# Mutating a nanobody against tellurite resistance protein TerB

The target is tellurite resistance protein TerB from Alphaproteobacteria.

Target sequence: MHPHHLALIYTMVLMSAADSEMSDAELATLGKIVRTWPVFRDFDREHLTEAAQDCAGLLQAEEGLETTVQRIDQDLPERLHETAYALACEIAAADGSAGLEEMRLLEILRDRLRIPRLSAAAIEHATRVRHLTA

Starting nanobody, numbered sequentially: QVQLVESGGGLVQAGGSLRLSCAASGFTIDDSLSAWYRQAPGKEREWVAAISSELFGIKYADSVKGRFTISRDNAKNTVYLQMNSLKPEDTAVYYCYVYKGSDYWGQGTQVTVSA

Predicted starting complex, target first:
């Protein structure tokens, strides 16, 4: 498994598990992203469950958030930082009721992955409009 | 030095209004996640309202929805909470919170709503 795939999965699972167990909507969104986004084209989906369990384990330790974000930054090439942010936004938007903890996690990811403000705003805007309903 | 300073608290009768301000110094709030929390005596601190960037915008706790309005004035580097139709249950110390690379908390301002 490529390190960047693991880092991206950790990013999505981090957002999904931020405030409790993952919802069914979040799990479905995670699976859809892995099936459809070009960055996962060569990813072996059998590793998804293992990666999710590893991330959940890291998050439960003291300083688990810091450790997880540090691992994401280490394993993710800088040119994919905005892709990771886009994945985080997509997970946070999945059921339309992101909590304050998810909002805070997006701020942390933006800072730690050094996402430029204009890029972050553009990604967030695109995510919001993609999830609008009539 | 870096700090958040709340103002605008006080004593008000039920049904009244107050406007809280939270001025930041030592850093620029911009579109950073900003929120108001409150803590009543003997209770846990609870979230009241948040304003963030483009994706989520503004959110309110159910208990204040329709009565409170959070806003931000970047020219003044200040976050506001307009509180209307106040109830005795809104009595608490109100805290400003901003995330900008770190968690920043104000020292709080007392709001007391008499029956």
């Amino acid at each position: 498994m490529h390190p960047h795939h693991l880092a991206l999965i950790y990013t999505m699972v981090l957002m999904s598990a931020a405030d409790s167990e993952m919802s069914d909507a979040e799990l479905a969104t995670l699976g859809k992203i892995v099936r459809t986004w070009p960055v996962f084209r060569d990813f072996d989906r059998e590793h998804l469950t293992e990666a999710a369990q590893d991330c959940a384990g890291l998050l439960q330790a003291e300083e688990g958030l810091e450790t997880t974000v540090q691992r994401i930054d280490q394993d993710l090439p800088e040119r994919l930082h905005e892709t990771a942010y886009a994945l985080a936004c997509e997970i946070a938007a999945a059921d339309g009721s992101a909590g304050l903890e998810e909002m805070r996690l997006l701020e942390i990811l933006r800072d730690r992955l050094r996402i430029p403000r204009l890029s972050a705003a553009a990604i967030e805007h695109a995510t919001r409009v993609r999830h609008l309903t009539a | 030095q870096v700090q958040l300073v709340e103002s605008g608290g006080g004593l008000v009768q039920a049904g009244g209004s107050l406007r809280l301000s939270c001025a930041a110094s030592g850093f620029t709030i911009d579109d950073s996640l900003s929120a108001w929390y409150r803590q009543a005596p003997g209770k846990e601190r609870e979230w009241v309202a948040a304003i963030s960037s483009e994706l989520f915008g503004i959110k309110y706790a159910d208990s204040v929805k329709g009565r409170f309005t959070i806003s931000r004035d970047n020219a003044k580097n200040t976050v506001y909470l307009q509180m209307n139709s106040l109830k005795p249950e809104d009595t608490a110390v109100y805290y400003c919170y901003v995330y900008k690379g770190s968690d920043y908390w104000g020292q709080g301002t007392q709001v007391t709503v008499s029956a």

All structures and binding outcomes here come from computed models of the complex, not from measurements.

## K59Y

Applied to this binder, K59Y is predicted to be detrimental to binding. Lys59, in CDR2, lies against the target's Met103. With tyrosine there, the complex cannot be modelled reliably, so we can only infer that a rigid ring fits less well than lysine's flexible chain.

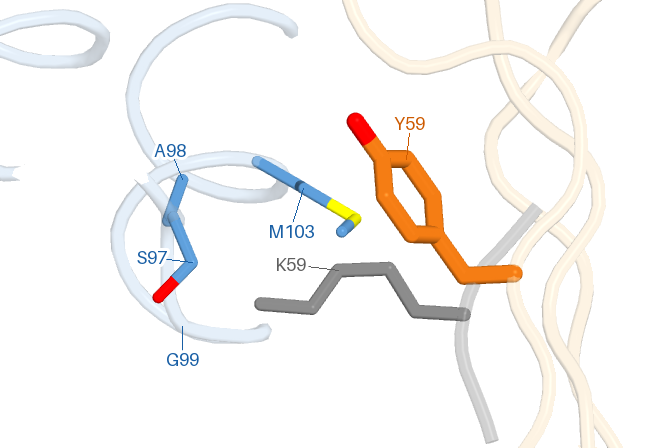
K59Y near the target's Ala98 and Met103, with the old side chain gray, the new one orange and target residues blue. Here and below, any dashes link polar atoms that lie close in one sampled model; some don't hold up in repeat predictions, and the text doesn't count them.

## E54L

E54L is expected to leave affinity intact. In CDR2, Glu54 hydrogen-bonds to the target's His125 and forms a salt bridge with its Arg128. Leucine gives up both, but keeps the backbone hydrogen bond to the target's Glu124 and meets its Ala121. The polar side-chain contacts seem replaceable, though with no gain, Glu54 stays.

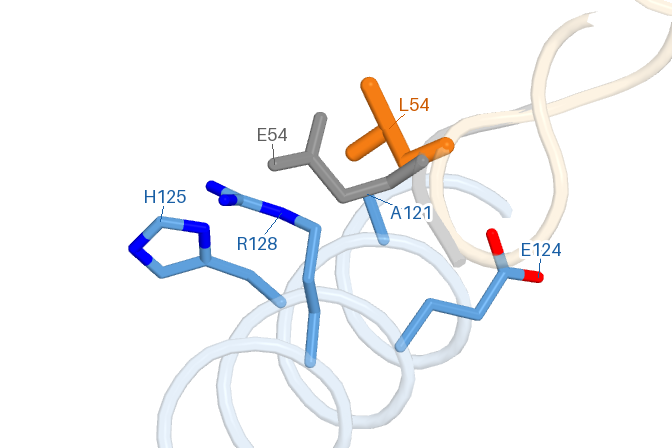
E54L with the target's Ala121, Glu124, His125 and Arg128.

## L55M

With L55M, predicted binding stays about where it was. Leu55 of CDR2 nestles among the target's Cys89, Glu124, Thr127 and Arg128. Methionine, also nonpolar but more flexible, trades the Arg128 contact for the target's Ala92 and Ala93. The exchange appears even, and leucine is kept.

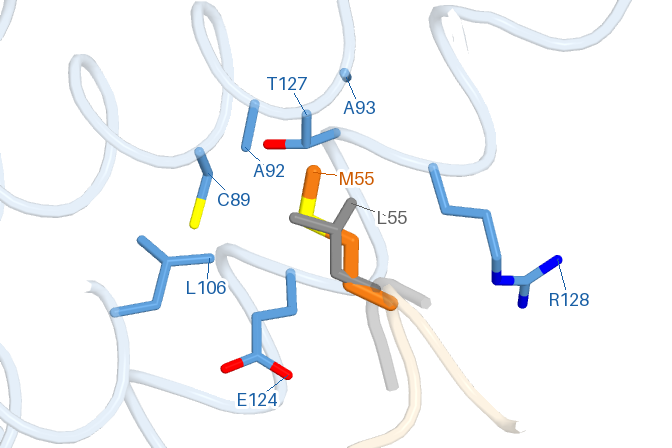
L55M among the target's Cys89, Ala92, Ala93, Glu124, Thr127 and Arg128.

## L55W+F56Y

The L55W+F56Y mutant is predicted to bind on par with the best design so far. Trp55 leaves the target's Cys89 and lies against its His125 and Arg128. Next door, Phe56 touches the target's Ala92, Ala98, Met103 and Leu106, whereas tyrosine keeps only Leu106 and adds Glu124.

The binder's Glu54 loses its His125 and Arg128 interactions, while its Ser52 gains a hydrogen bond to the target's Glu107. The larger rings seem to rearrange the contacts without improving them, and neither is kept.

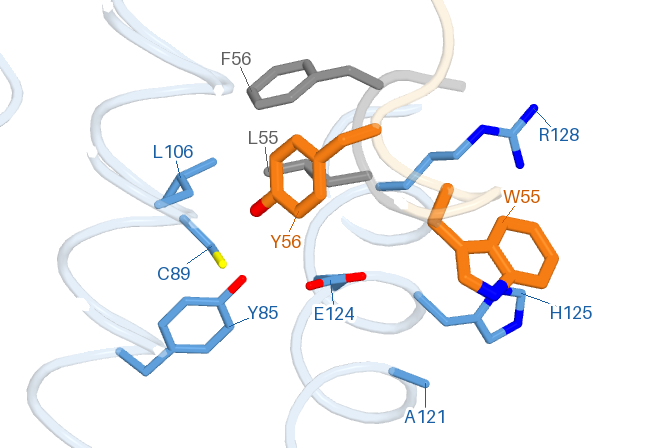
L55W+F56Y with the target's Cys89, Leu106, Glu124, His125 and Arg128.

## A50W

Compared with the best design so far, A50W produces looser predicted binding. Ala50, in CDR2, only grazes the target's Leu100 and Met103. Tryptophan yields no trustworthy model of the complex, suggesting that the space is too small for so large a ring.

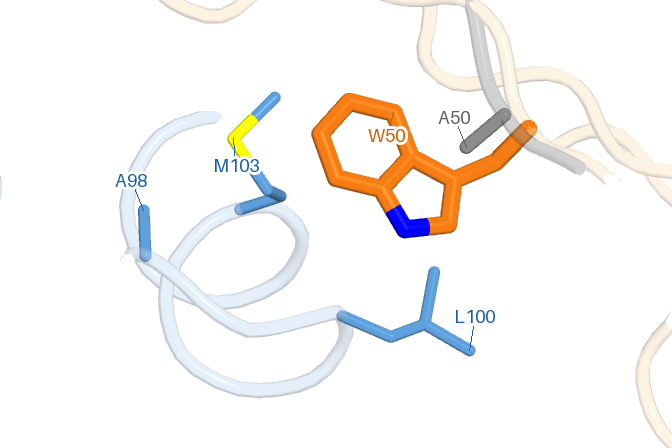
A50W beside the target's Ala98, Leu100 and Met103.

## L55P+Y99N

L55P+Y99N is predicted to be highly detrimental to binding. The mutant replaces both Leu55 and the CDR3 residue Tyr99, which rests on the target's Glu107 and Ile108, and its binding mode is uncertain. Proline constrains the backbone and asparagine offers less surface than tyrosine, so either or both could be responsible.

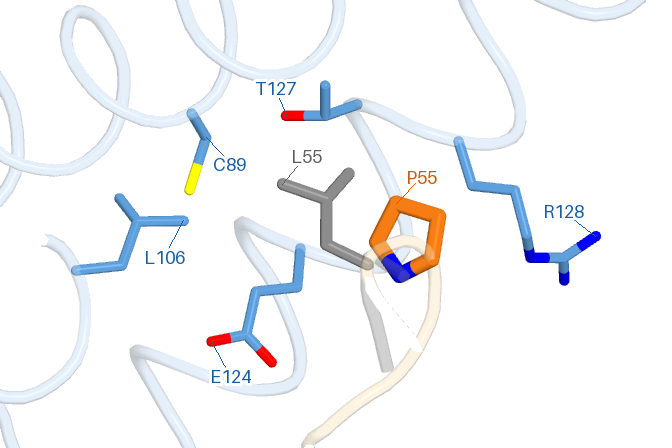
L55P near the target's Cys89, Glu124, Thr127 and Arg128.

## S53N+Y99R

S53N+Y99R is expected to raise affinity. In CDR2, Ser53 hydrogen-bonds to the target's Glu124, and asparagine lies against that same residue. Arg99 preserves tyrosine's contacts with the target's Glu107 and Ile108. Its positive charge may suit Glu107, although it also approaches the target's like-charged Arg104.

Meanwhile, the binder's Glu54 gains contact with the target's Ala121 but loses its side-chain bonds to His125 and Arg128, and Phe56 parts from the target's Leu106. These contacts do not clearly explain the gain, and neither mutation can be credited alone. Both are carried forward.

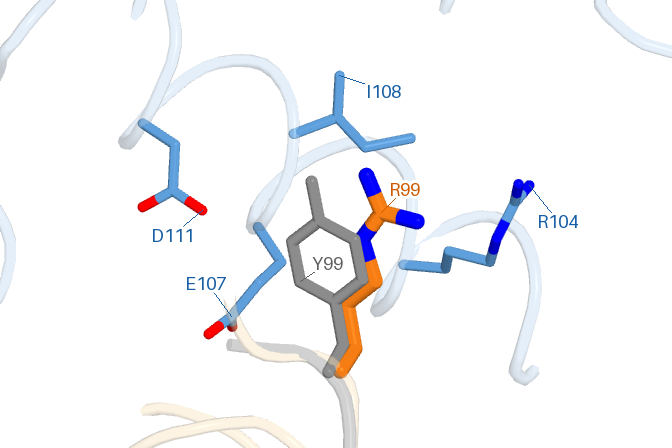
Y99R with the target's Arg104, Glu107, Ile108 and Asp111.

## D31S+S52G

When it comes to D31S+S52G, predicted binding gets worse. Asp31, in CDR1, forms a salt bridge with the target's Arg117, which serine reduces to a hydrogen bond. In CDR2, Ser52 sits against the target's Met103, which glycine hardly reaches. Lost charge pairing, lost packing or a more flexible loop could each contribute.

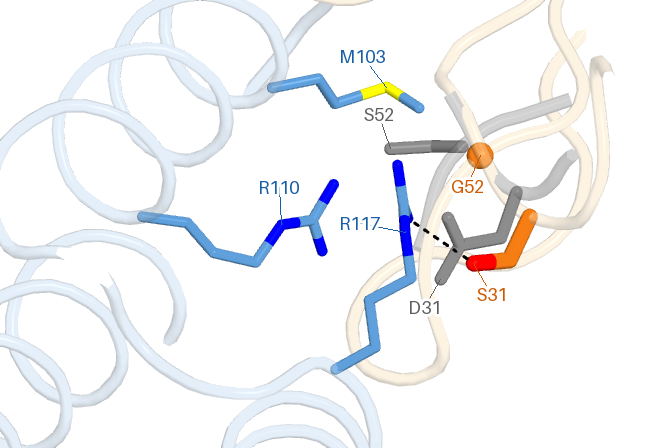
D31S+S52G with the target's Met103, Arg110 and Arg117.

## S32P+E54S

Modelled binding of the S32P+E54S mutant is weaker than that of the best design so far. At position 32 in CDR1, serine and proline both merely brush the target's Glu107. Glu54 contacts the target's Ala121, Glu124, His125 and Arg128, while serine retains only a faint touch on Glu124. The binder's Ser52 and Asn53 also lose contacts, though Ala50 and Phe56 gain some.

Since leucine was tolerated at 54, lost bulk is a likelier cause than lost charge, but the proline may also be responsible.

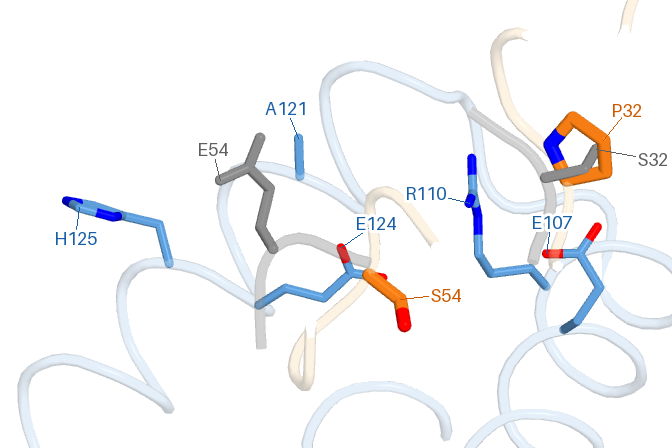
S32P+E54S with the target's Glu107, Ala121, Glu124 and His125.

## F56L

Against the best design so far, F56L produces tighter predicted binding. Phe56 now touches the target's Ala92, Ala98 and Met103. Leucine lets go of the alanines and settles against Met103 and Leu106, suggesting that a smaller aliphatic side chain fits this nonpolar patch better.

The effects spread: the salt bridge to the target's Arg117 passes from the binder's Asp31 to Asp30, Asp31 nears the target's like-charged Glu124, and Glu54 loses some contacts. F56L is carried forward.

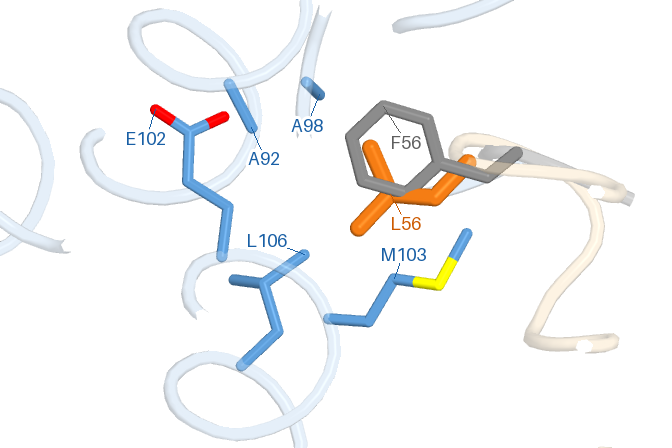
F56L among the target's Ala92, Ala98, Met103 and Leu106.

## D31G

Applied to this binder, D31G is predicted to be neutral. Asp31 now pairs with the target's Arg110 but sits close to its Glu124. Glycine removes attraction and repulsion together, and hydrogen-bonds to Arg110 through its backbone. The target's Glu107 also gains bonds to the binder's Arg99 and Gly101 while losing one to Leu33. These changes plausibly cancel, and Asp31 stays.

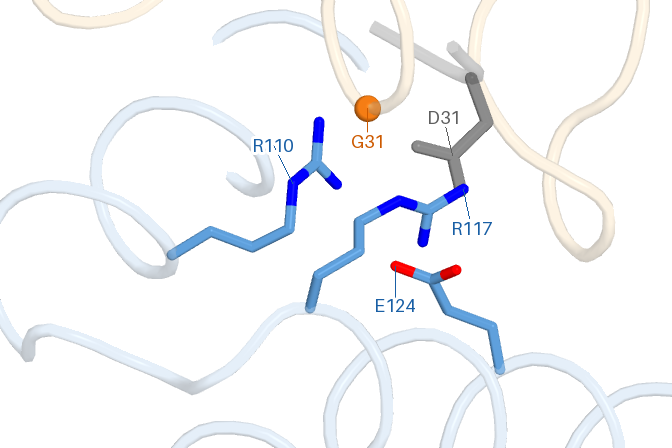
D31G with the target's Arg110, Arg117 and Glu124.

## N53H+G101K

N53H+G101K is expected to lower affinity. In the current model, Asn53 both touches and hydrogen-bonds to the target's Glu124, while histidine keeps only the touch. In CDR3, Lys101 skims the target's Asp111 just as glycine does, forming no salt bridge. The lost hydrogen bond may matter, but so may replacing a flexible glycine.

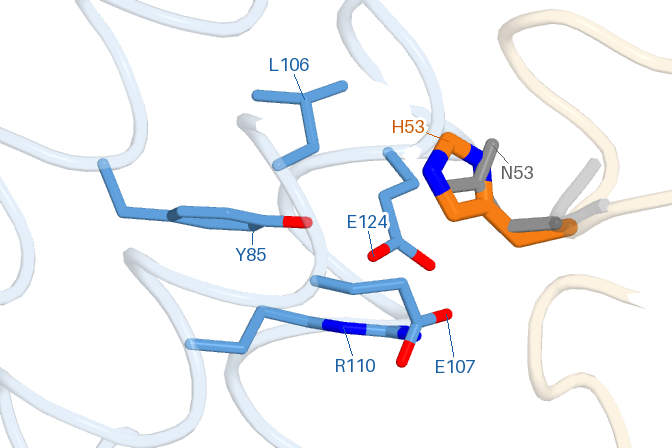
N53H near the target's Leu106, Arg110 and Glu124.

## Y97S

With Y97S, predicted binding holds roughly steady. Tyr97 of CDR3 makes only marginal contact with the target's Arg104 at this stage, and serine makes no lasting contact. The binder's Lys59 gains a hydrogen bond to the backbone of the target's Ala98. The ring seems to contribute little, but removing it brings no benefit, so it stays.

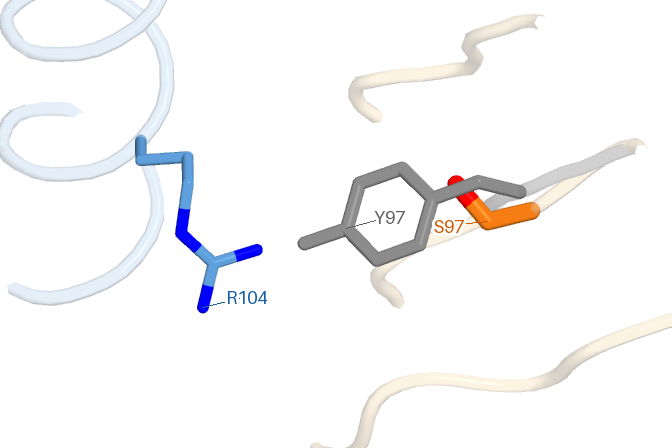
Y97S beside the target's Arg104.

## G57P

The G57P mutant is predicted to bind more weakly than the best design so far. Both residues at this CDR2 position scarcely reach the target's Met103, and the binder's Leu56 even gains contact with the target's Glu102. The contacts do not explain the loss. Perhaps the loop needs a backbone shape that proline cannot adopt.

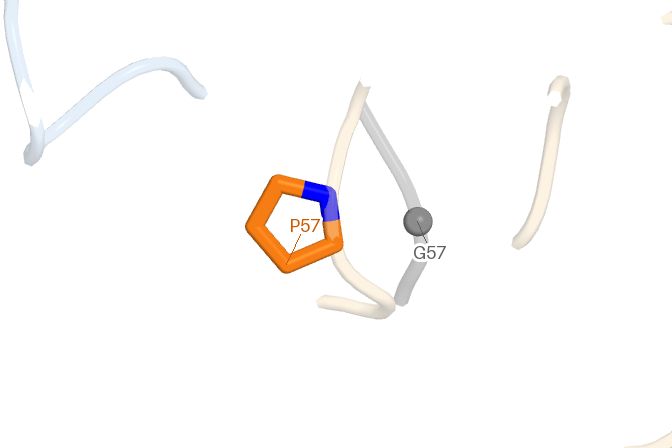
G57P, with no target residue close enough to be drawn.

## L55I

Relative to the best design so far, L55I produces far looser predicted binding. Isoleucine keeps leucine's contacts with the target's Cys89, Glu124 and Thr127, and exchanges Arg128 for Ala93. That hardly explains so large a drop, since methionine also lost Arg128 without penalty. Unlike leucine, methionine or tryptophan, isoleucine branches right next to the backbone, which may strain the loop or spoil the fit.

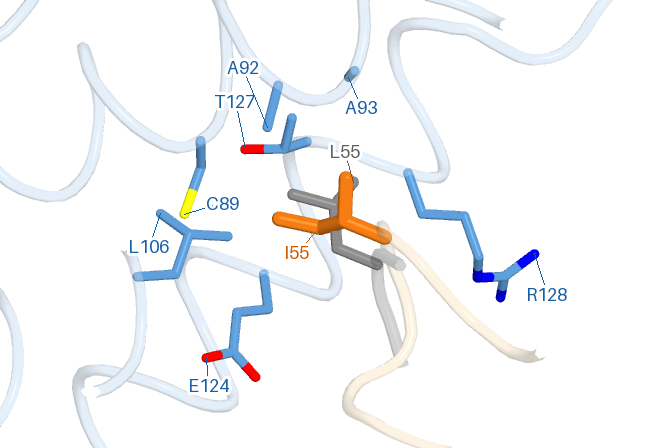
L55I among the target's Cys89, Ala93, Glu124, Thr127 and Arg128.

## S32R

Applied to this binder, S32R is predicted to be beneficial. Ser32 makes only glancing contact with the target's Glu107 and Arg110. Arginine lies along both and forms salt bridges with the target's Glu107 and Asp111, while the binder's Gly101 gains a backbone hydrogen bond to Asp111. Reaching these acids apparently outweighs the nearby positive charge of Arg110. S32R is carried forward.

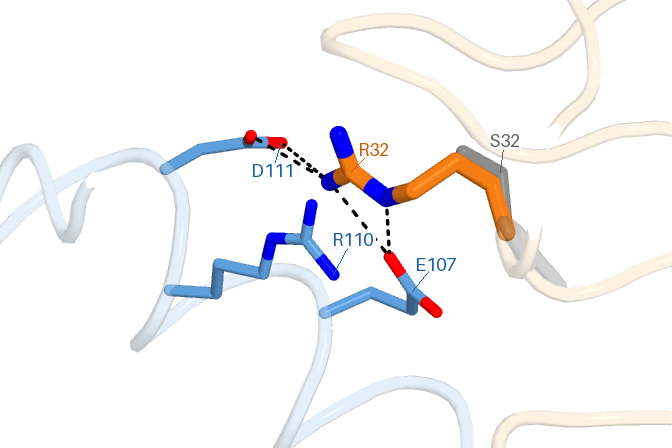
S32R with the target's Glu107, Arg110 and Asp111.

## S32R+S53N+F56L+Y99R

The best design overall carries these four mutations. It is predicted to bind far better than the starting nanobody, and its interface is modelled with confidence.

Final sequence: QVQLVESGGGLVQAGGSLRLSCAASGFTIDDRLSAWYRQAPGKEREWVAAISNELLGIKYADSVKGRFTISRDNAKNTVYLQMNSLKPEDTAVYYCYVRKGSDYWGQGTQVTVSA

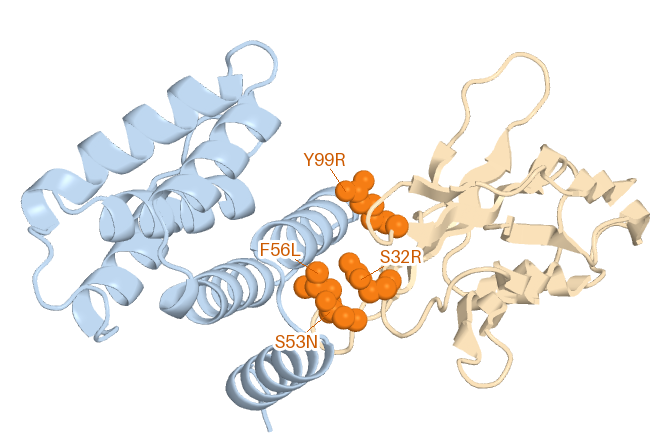
The final complex, with the target pale blue, the binder pale orange and the side chains of S32R+S53N+F56L+Y99R as orange spheres.

## What TerB wants from a binder

The predictions favor nonpolar cover for the target's Leu100, Met103 and Leu106. The binder supplies this through Leu33, framework Trp47 and Leu56, with Ser52 and Lys59 also meeting Met103. Leucine is preferred to phenylalanine at 56. Binder position 55, facing the target's Cys89 and Thr127, suits leucine or methionine.

Around this core, the models favor long, positive side chains near the target's Glu107 and Asp111, most clearly arginine at binder position 32. Arg99 and Asn53, the latter hydrogen-bonding to the target's Glu124, are supported only as a pair. The binder's Asp30, Asp31, Glu54 and Asp103 pair with the target's Arg117, Arg110, Arg128 and Arg104, respectively, although the charges at 31 and 54 appear dispensable, as does the ring of Tyr97.

The predictions argue against tryptophan at binder position 50, tyrosine at 59, proline at 57 and especially isoleucine at 55. Prolines at 32 and 55 are also suspect, though each was tried only alongside another mutation.